How does a protein grip a site where greasy strands lie right beside charged side chains? That is the problem posed by Elongin-B, whose surface here mixes leucine, isoleucine and aromatic rings with arginine, lysine and acidic loops. The binder is a nanobody, numbered sequentially along its chain rather than by an antibody scheme. All structures and binding outcomes here are computed estimates, and none has been measured.

Target sequence: MDVFLLIRRGKTTIFADAKESSTVFELKLIIQGILKRPPDEQQLYKDDHLLDDSKTLGECGFTSQMALPQAPGIVGLAFREDEAFEDV

Starting nanobody: QVQLQESGGGLVQAGGSLRLSCAASGSVSSDDLMGWYRQAPGKQREFVAISVDELRLIAGSVKGRFTISRDNAKNTVYLQMNSLEPEDTAVYYCNVLVGYRTYWGQGTQVTVSA

Structure prediction before any mutation:
């Protein structure tokens, strides 16, 4: 089942769709294709929570009922150089 | 630091209208994403609307009845709710995404009686 995401980094906005069963890491690969940054330079957030690469988008709360084309799930994105990028 | 103040909630009869306001203060710019969400008793919080740059999105369940607008000079987002139904009864929350961080308001109760 598809989930639709609005991914925001600073003033950059991307729309993407993925499977609810896709992992956060797989979403980072999609972002890499668009923004040309590898997954290890990306951090993704839902609300203030850093998302774990191994979790599915559904496990993170992005379900096909809540992440629709007209009502996308909101994902925050930080790159390694961003002030918001967290040490792990 | 960001603070959000919602207002405009209340009790209204079915078919009525309400206008919710959410004023943002602190380090918020006119191009930060602001949105409205709602949570009815016993349900998960759900998307209602967002405003980011020139984009305005409205949930399909309220499209045609609800409208989001924004006054950038006041850093305030509005939710105009028309043709209200009892199923619209919920606590309505405003949020803003600044960088990667999301800030939430305390919520305002909207109750629609039959």
């Amino acid at each position: 089942m598809d989930v639709f995401l609005l991914i925001r980094r600073g003033k950059t906005t991307i729309f993407a769709d993925a499977k609810e069963s896709s992992t956060v890491f797989e979403l980072k690969l999609i972002i890499q294709g668009i923004l040309k940054r590898p997954p290890d330079e990306q951090q993704l957030y839902k609300d203030d929570h850093l998302l774990d690469d191994s979790k599915t988008l559904g496990e993170c709360g992005f379900t096909s009922q809540m992440a629709l084309p007209q009502a996308p799930g909101i994902v925050g994105l930080a790159f390694r150089e961003d002030e918001a990028f967290e040490d792990v | 630091q960001v603070q959000l103040q919602e207002s405009g909630g209340g009790l209204v009869q079915a078919g009525g209208s309400l206008r919710l306001s959410c004023a943002a203060s602190g380090s918020v710019s006119s191009d930060d994403l602001m949105g409205w969400y709602r949570q009815a008793p016993g349900k998960q919080r759900e998307f209602v609307a967002i405003s980011v740059d020139e984009l305005r999105l409205i949930a399909g369940s309220v499209k045609g009845r609800f409208t989001i607008s924004r006054d950038n000079a006041k850093n305030t987002v509005y939710l105009q709710m028309n043709s209200l139904e009892p199923e619209d009864t919920a606590v309505y929350y405003c949020n803003v995404l600044v960088g990667y961080r999301t800030y939430w308001g305390q919520g305002t109760q909207v109750t629609v009686s039959a």

At the start, the nanobody's CDR1 and CDR2 loops lie against the target's Leu6, Arg8, Lys11, Phe15, Pro72 and Ile74, while CDR3 reaches across to Tyr45, Asp47, Asp48 and Ala84. Each design alters the parent sequence, meaning the best one so far. Changed residues always belong to the nanobody, and the partners they touch belong to the target.

What is V52A/Y100K/T102H likely to do to binding? Val52 in CDR2 packs on Arg8. In CDR3, Tyr100 rests on Tyr45 and Ala84, and Thr102 touches Asp47 and hydrogen-bonds to Asp48 through its backbone. The change is predicted to diminish binding. No reliable pose emerges, so lost packing is only a guess at the cause.

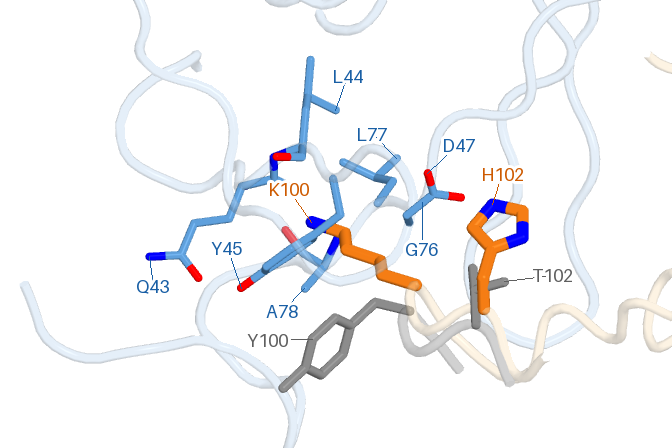
Y100K and T102H overlaid on the parent's pose near Tyr45 and Asp47, with old side chains gray, new ones orange and target residues blue. Dashes in these pictures mark polar contacts in a single prediction; the description keeps to bonds found in a majority of the models.

Is I50L/L97M predicted to bind less well than the parent sequence, where Ile50 in CDR2 grazes Leu6 and Ile74, and Leu97 in CDR3 lies against Arg8? No, it is expected to bind better. Leu50 settles onto Leu6, and Met97 adds Ile74 and Gly76 to the Arg8 contact. Both plausibly fill space over the target's strands, and both are carried forward.

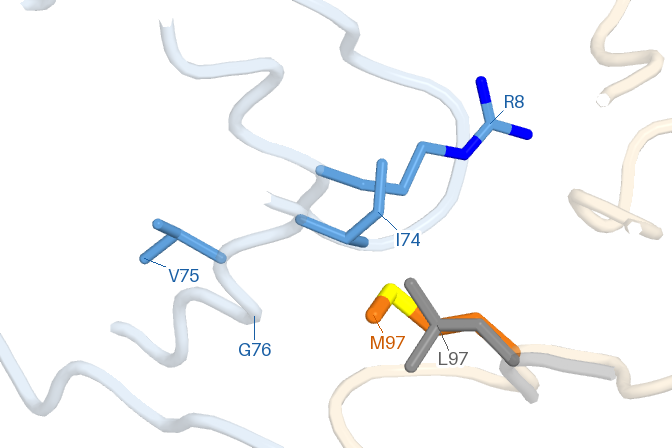
L97M beside Arg8, Ile74 and Gly76.

Is there any computed binding penalty from L33P/D53N/T102S? Leu33 in CDR1 covers Leu6 and Ile74, Asp53 in CDR2 forms a salt bridge with Arg8, and Thr102 makes its backbone bond to Asp48. Yes, a large one is predicted, and the model cannot place the nanobody with confidence. Asparagine lacks the bridge's charge and proline may distort CDR1, but the effects cannot be separated.

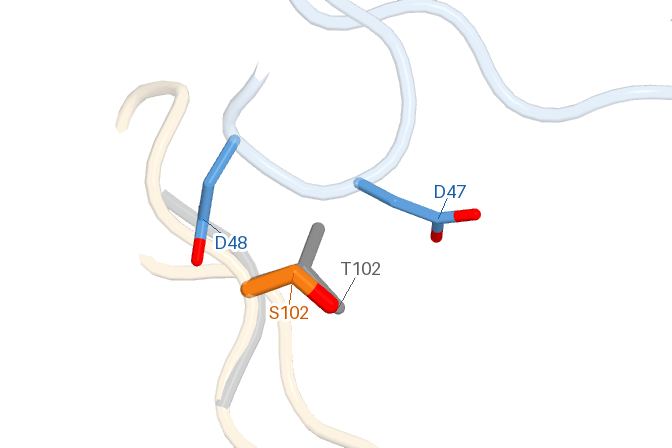
T102S overlaid on the parent's pose near Asp47 and Asp48.

What should D31K/L50Y/L57Y do to binding? Asp31 in CDR1 pairs with Lys11 and makes a backbone hydrogen bond to Arg8, while Leu50 touches Leu6 and Leu57 in CDR2 touches Pro72. It is expected to weaken binding greatly. The pose is uncertain, though a reversed charge and two bulky rings offer several possible causes.

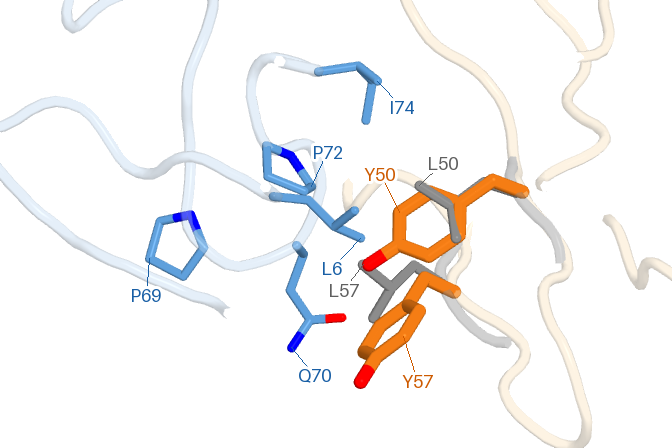
L57Y and L50Y overlaid on the parent's pose near Leu6, Pro72 and Ile74.

Is L55I/Y100L/R101K expected to bind less well than its parent? There, Leu55 in CDR2 only brushes Leu6, and Arg101 in CDR3 only brushes Asp48. Tyr100 packs on Tyr45, Gly76 and Ala84 and hydrogen-bonds to the Ala84 backbone. No, modelled binding improves. Ile55 meets Phe15, Leu100 trades the hydrogen bond for contact with Leu77, and Lys101 remains peripheral. The added nonpolar packing may outweigh Met97 slipping off Ile74. All three changes join the parent sequence.

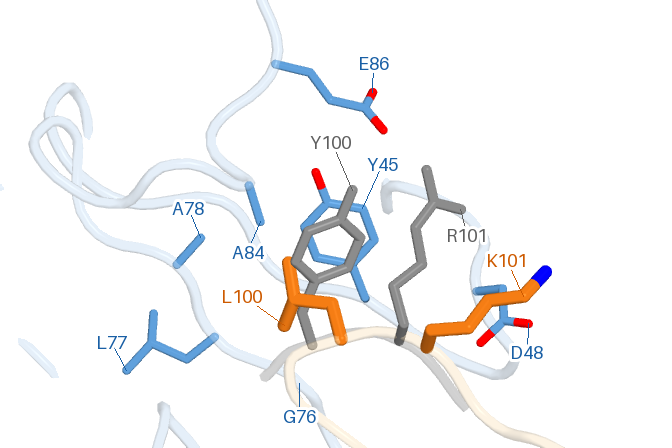
Y100L and R101K near Tyr45, Asp48, Leu77 and Ala84.

Any penalty from D31K alone, at the residue that pairs with Lys11 and bonds to Arg8? Yes, predicted binding falls. Lys31 keeps the backbone bond and still touches Lys11, but their salt bridge is gone. Although the nanobody's Leu33 now reaches Arg8, its Asp53 loses the bridge there. An extra positive charge probably suits this basic patch poorly.

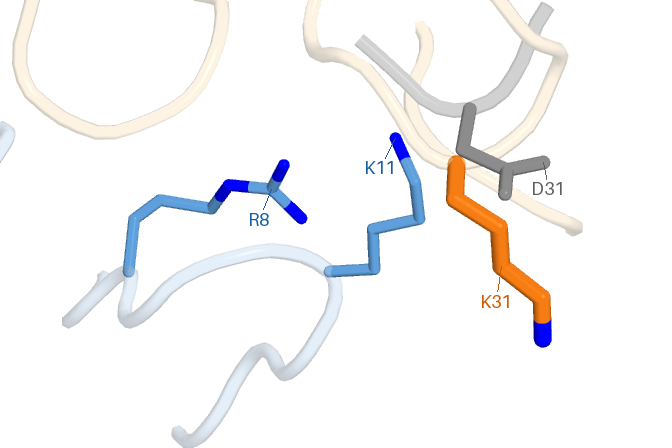
D31K beside Arg8 and Lys11.

What is L50I/V52A/D53S likely to do, given that Leu50 packs on Leu6, Val52 packs on Arg8 and Asp53 pairs with Arg8's charge? It is expected to cut binding sharply. No dependable pose is found, perhaps because two supports for Arg8 disappear together.

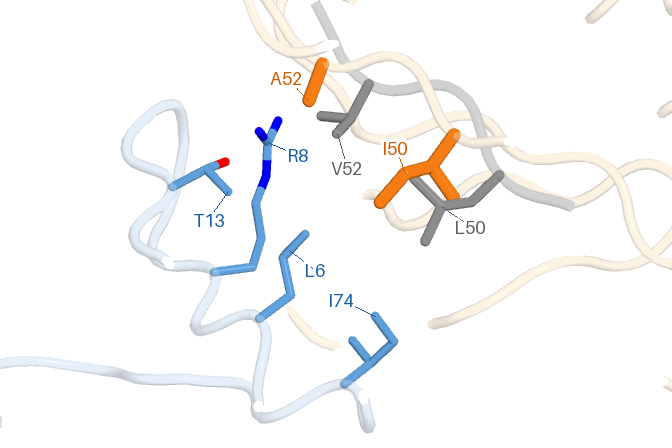
L50I and V52A near Leu6, Arg8 and Ile74.

Is V52L, which adds one carbon to the side chain resting on Arg8, predicted to bind less well than the parent? Yes, far less well in the prediction. Leu52 lies against Thr13 instead, Leu50 leaves Leu6, and the bridge from Asp53 to Arg8 breaks. The larger residue seems to displace its neighbors in CDR2.

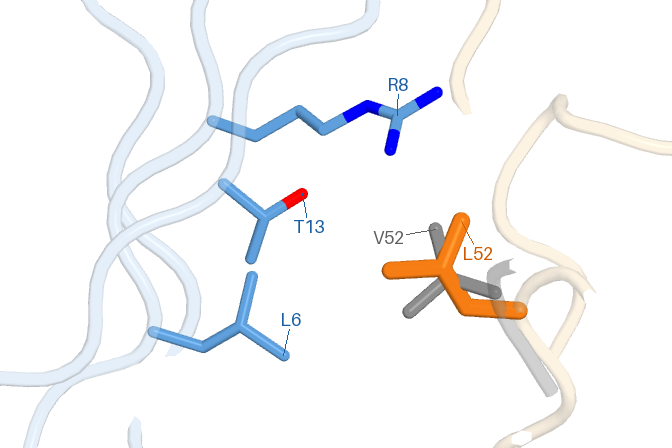
V52L among Leu6, Arg8 and Thr13.

Is there a cost to D31N/L57R/L100W? Asp31 holds Arg8 and Lys11, Leu57 now spans Phe15 and Pro72, and Leu100 covers Tyr45, Gly76, Leu77 and Ala84. Yes, the computed cost is heavy, with no convincing pose. Removing an acid, charging a nonpolar contact and adding a large ring could each contribute.

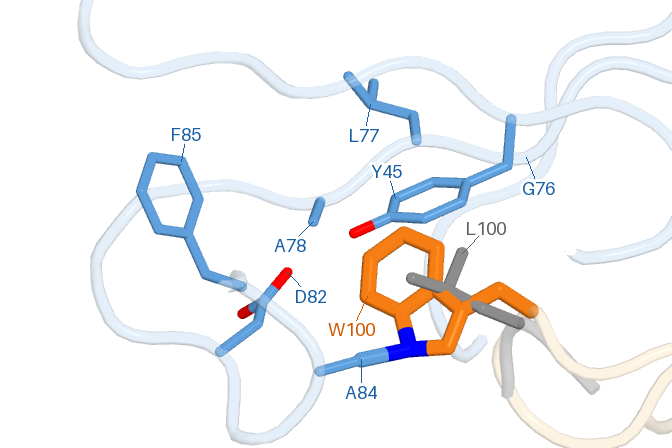
L100W near Tyr45, Leu77 and Ala84.

How is L57R/A59G/L100K likely to affect binding? The two leucines hold those same patches, and Ala59 in CDR2 scarcely reaches Gln70. It is predicted to reduce binding a great deal. The complex is not confidently modelled, but two charges on largely nonpolar surfaces are a reasonable suspicion.

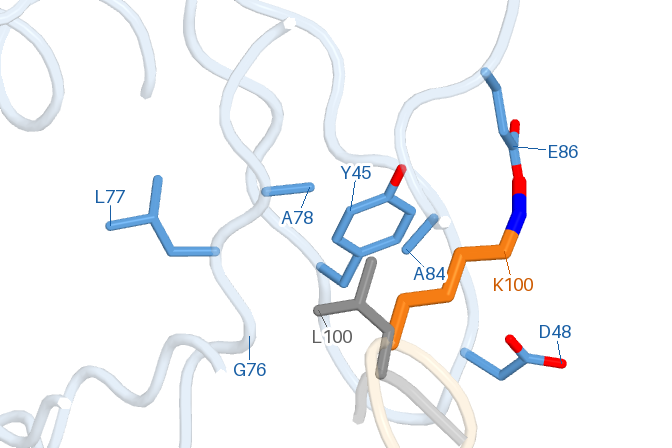
L100K near Tyr45, Leu77 and Glu86.

Is D53I/T102I expected to bind less well than the parent, in which Asp53 bridges to Arg8 and the Thr102 backbone bonds to Asp48? Yes, much less well by prediction, and the pose is unresolved. Isoleucine cannot pair with arginine's charge, although the change at 102 may also matter.

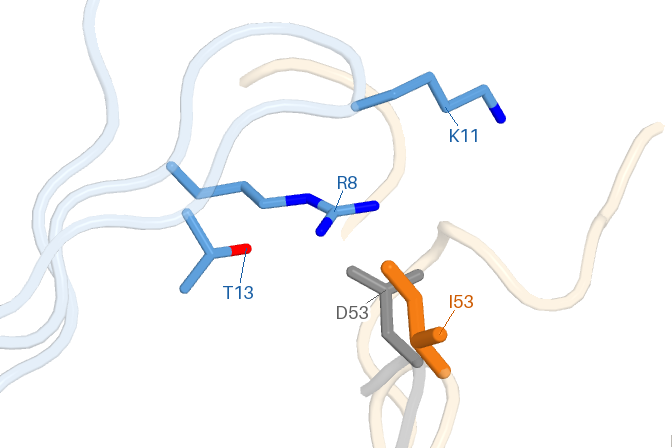
D53I overlaid on the parent's pose near Arg8, Lys11 and Thr13.

Any penalty from L100R/K101R, where Leu100 lies across Tyr45, Gly76, Leu77 and Ala84, and Lys101 hardly meets Asp48? Yes, the model predicts one. Arg100 gains a salt bridge with Glu86 and the nanobody's Gly99 gains a backbone bond to Tyr45, but position 100 loses Gly76 and Leu77. Arg101 stays marginal. The new polar contacts apparently fail to repay the lost packing.

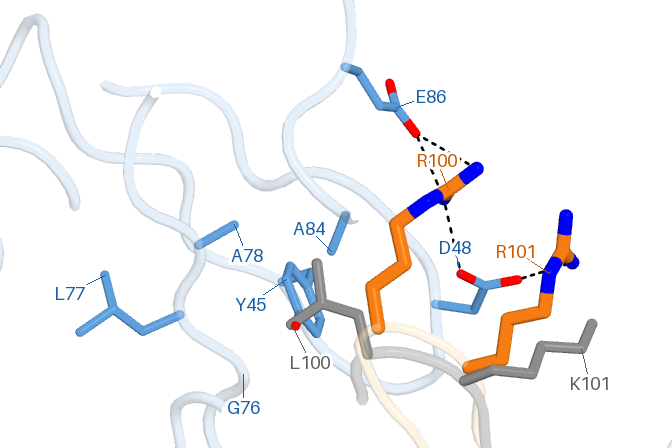
L100R and K101R near Tyr45, Asp48 and Glu86.

What is likely to follow from V52T, which swaps a methyl for a hydroxyl on the residue packed against Arg8? Binding is expected to weaken. Thr52 makes only glancing contact with Arg8 and Asp53 loses its salt bridge, though Ile55 picks up Thr13. Since the shape is nearly unchanged, valine's nonpolar character probably helps hold the arginine in place.

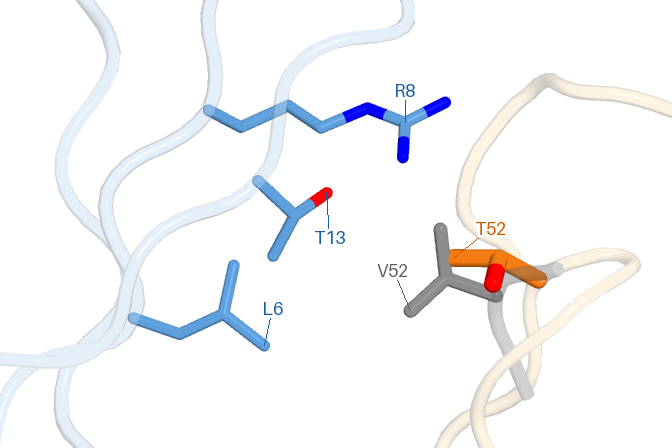
V52T among Leu6, Arg8 and Thr13.

Is L100P, at the CDR3 residue covering Tyr45, Gly76, Leu77 and Ala84, expected to bind less well than the parent? No, its predicted binding is stronger. Pro100 keeps all four contacts and adds Ala78. Met97 packs on Gly76, and Lys101 packs on Tyr45 and bridges to Glu86, while Thr102 gives up its bond to Asp48. The compact ring may set the loop in a shape that fits more closely. Pro100 enters the parent sequence.

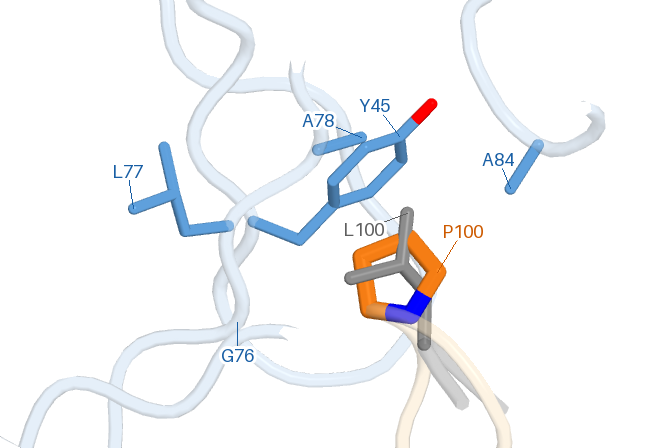
L100P beside Tyr45, Leu77, Ala78 and Ala84.

Is there a penalty for V52I/L57M/I58L in CDR2, where Val52 touches Arg8, Leu57 touches Phe15 and Pro72, and Ile58 skims Gln70? Yes, a steep one is predicted. Ile52 still packs on Arg8, but Met57 and Leu58 find no lasting partner and Ile55 leaves Phe15. Even conservative changes seem able, in combination, to loosen this loop's hold.

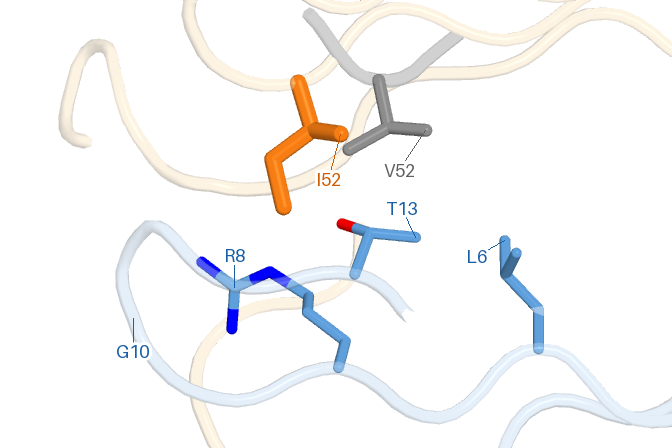
V52I near Leu6, Arg8 and Thr13.

What should D31T/L57I/P100I do to binding? Asp31 engages Arg8 and Lys11, Leu57 lies on Phe15 and Pro72, and Pro100 covers the patch around Tyr45 and Ala78. It is expected to lower binding. Thr31 keeps the backbone bond but loses Lys11, Ile100 misses Ala78, and Lys101 leaves Tyr45 and Glu86. These losses probably outweigh gains such as Ile57 reaching Gln70 and Thr102 bonding to Asp48 again.

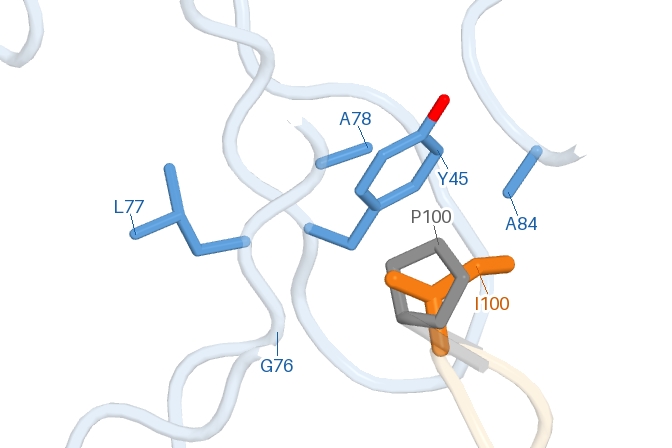
P100I near Tyr45, Ala78 and Ala84.

Is K101R predicted to bind less well than the parent, whose Lys101 packs on Tyr45 and Asp48 and pairs with Glu86? No, its computed binding is about the same. Arg101 keeps those contacts and adds a hydrogen bond to Tyr45, with no clear benefit. Either long, positive side chain appears to serve, and the parent retains lysine.

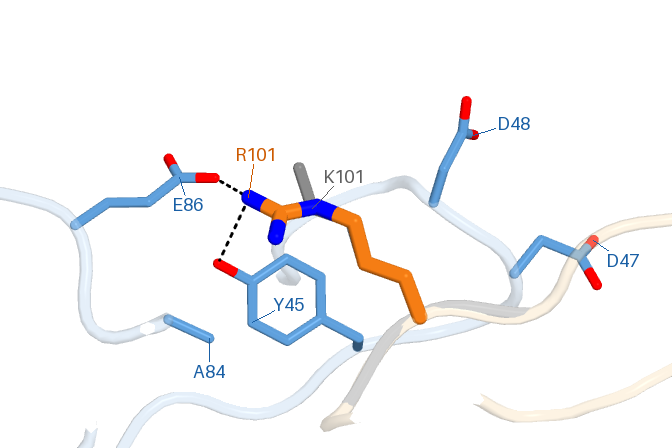
K101R among Tyr45, Asp48 and Glu86.

Any penalty from L33D/L50T/T102S? Leu33 covers Leu6 and Ile74, Leu50 also meets Leu6, and Thr102 now packs on Asp47 and shares a backbone hydrogen bond with it. Yes, the predicted penalty is large. Ser102 preserves its contacts and Asp33 bridges to Arg8, but Thr50 has no stable partner and the pose shifts. Asp31 loses its bonds to Arg8 and Lys11, and the nanobody's Phe47 leaves Ala71. Stripping the nonpolar cover from Leu6 is a likely cause.

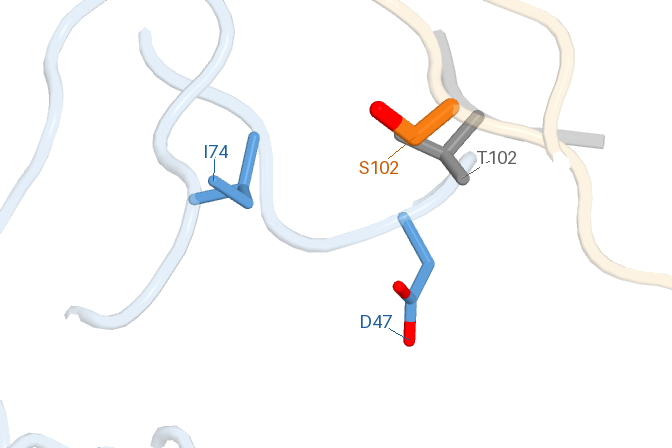
T102S with Asp47 and Ile74.

What is V52E/D53Y/P100Y likely to do, when Val52 and Asp53 hold Arg8 and Pro100 sits on the Tyr45 patch? It is predicted to weaken binding severely, and no trustworthy pose results. Tyr100 was accommodated in the starting design, so disruption around Arg8 may be the larger problem, but this design cannot establish that.

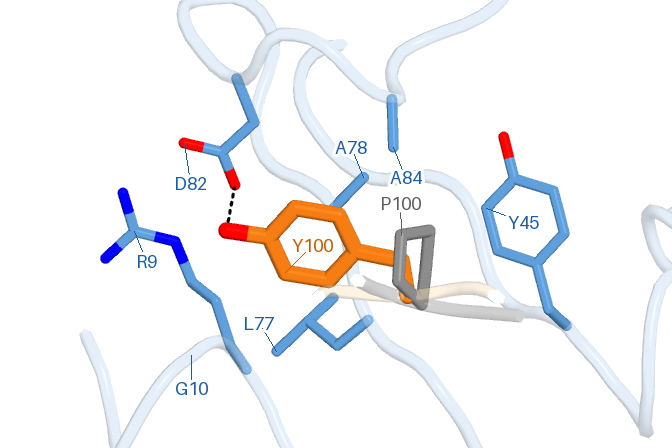
P100Y near Tyr45, Ala78 and Ala84.

The best design overall carries I50L/L55I/L97M/Y100P/R101K. It has a confidently modelled interface and is predicted to bind far better than the start.

Final nanobody: QVQLQESGGGLVQAGGSLRLSCAASGSVSSDDLMGWYRQAPGKQREFVALSVDEIRLIAGSVKGRFTISRDNAKNTVYLQMNSLEPEDTAVYYCNVMVGPKTYWGQGTQVTVSA

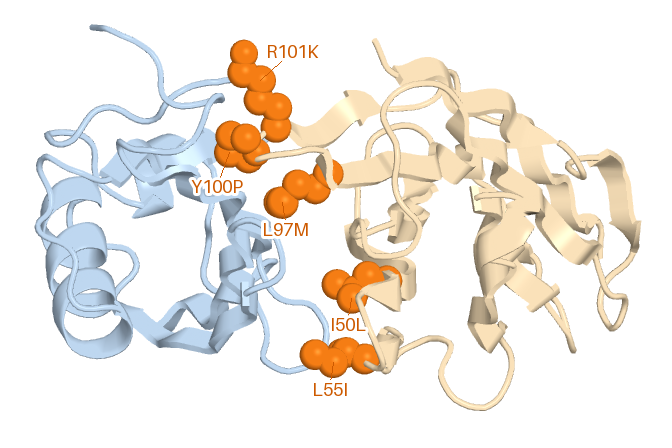
The final complex, with the target pale blue, the nanobody pale orange and the side chains that differ from the start as orange spheres.

So what does this target want from a binder? At its basic patch, the predictions favor Asp31 opposite Lys11 and Asp53 opposite Arg8, with a small, nonpolar Val52 against the arginine. Single changes support the choices at 31 and 52, whereas Asp53 was only ever replaced alongside other residues. Nearby they favor aliphatic cover: Leu33 and Leu50 over Leu6, Ile55 and Leu57 over Phe15, and Met97 between Arg8 and Gly76, all on evidence from combined changes.

In CDR3, the predictions favor a compact proline at 100 against Tyr45 and the strand from Gly76 to Ala78, followed by lysine or arginine at 101 to meet Glu86. Thr102 and the framework's Trp104 hold the target's Asp47, and the framework's Phe47 rests on Ala71. The predictions argue against a positive charge at 31, leucine or a polar residue at 52, and giving up nonpolar packing to gain a salt bridge, as at 33 or 100.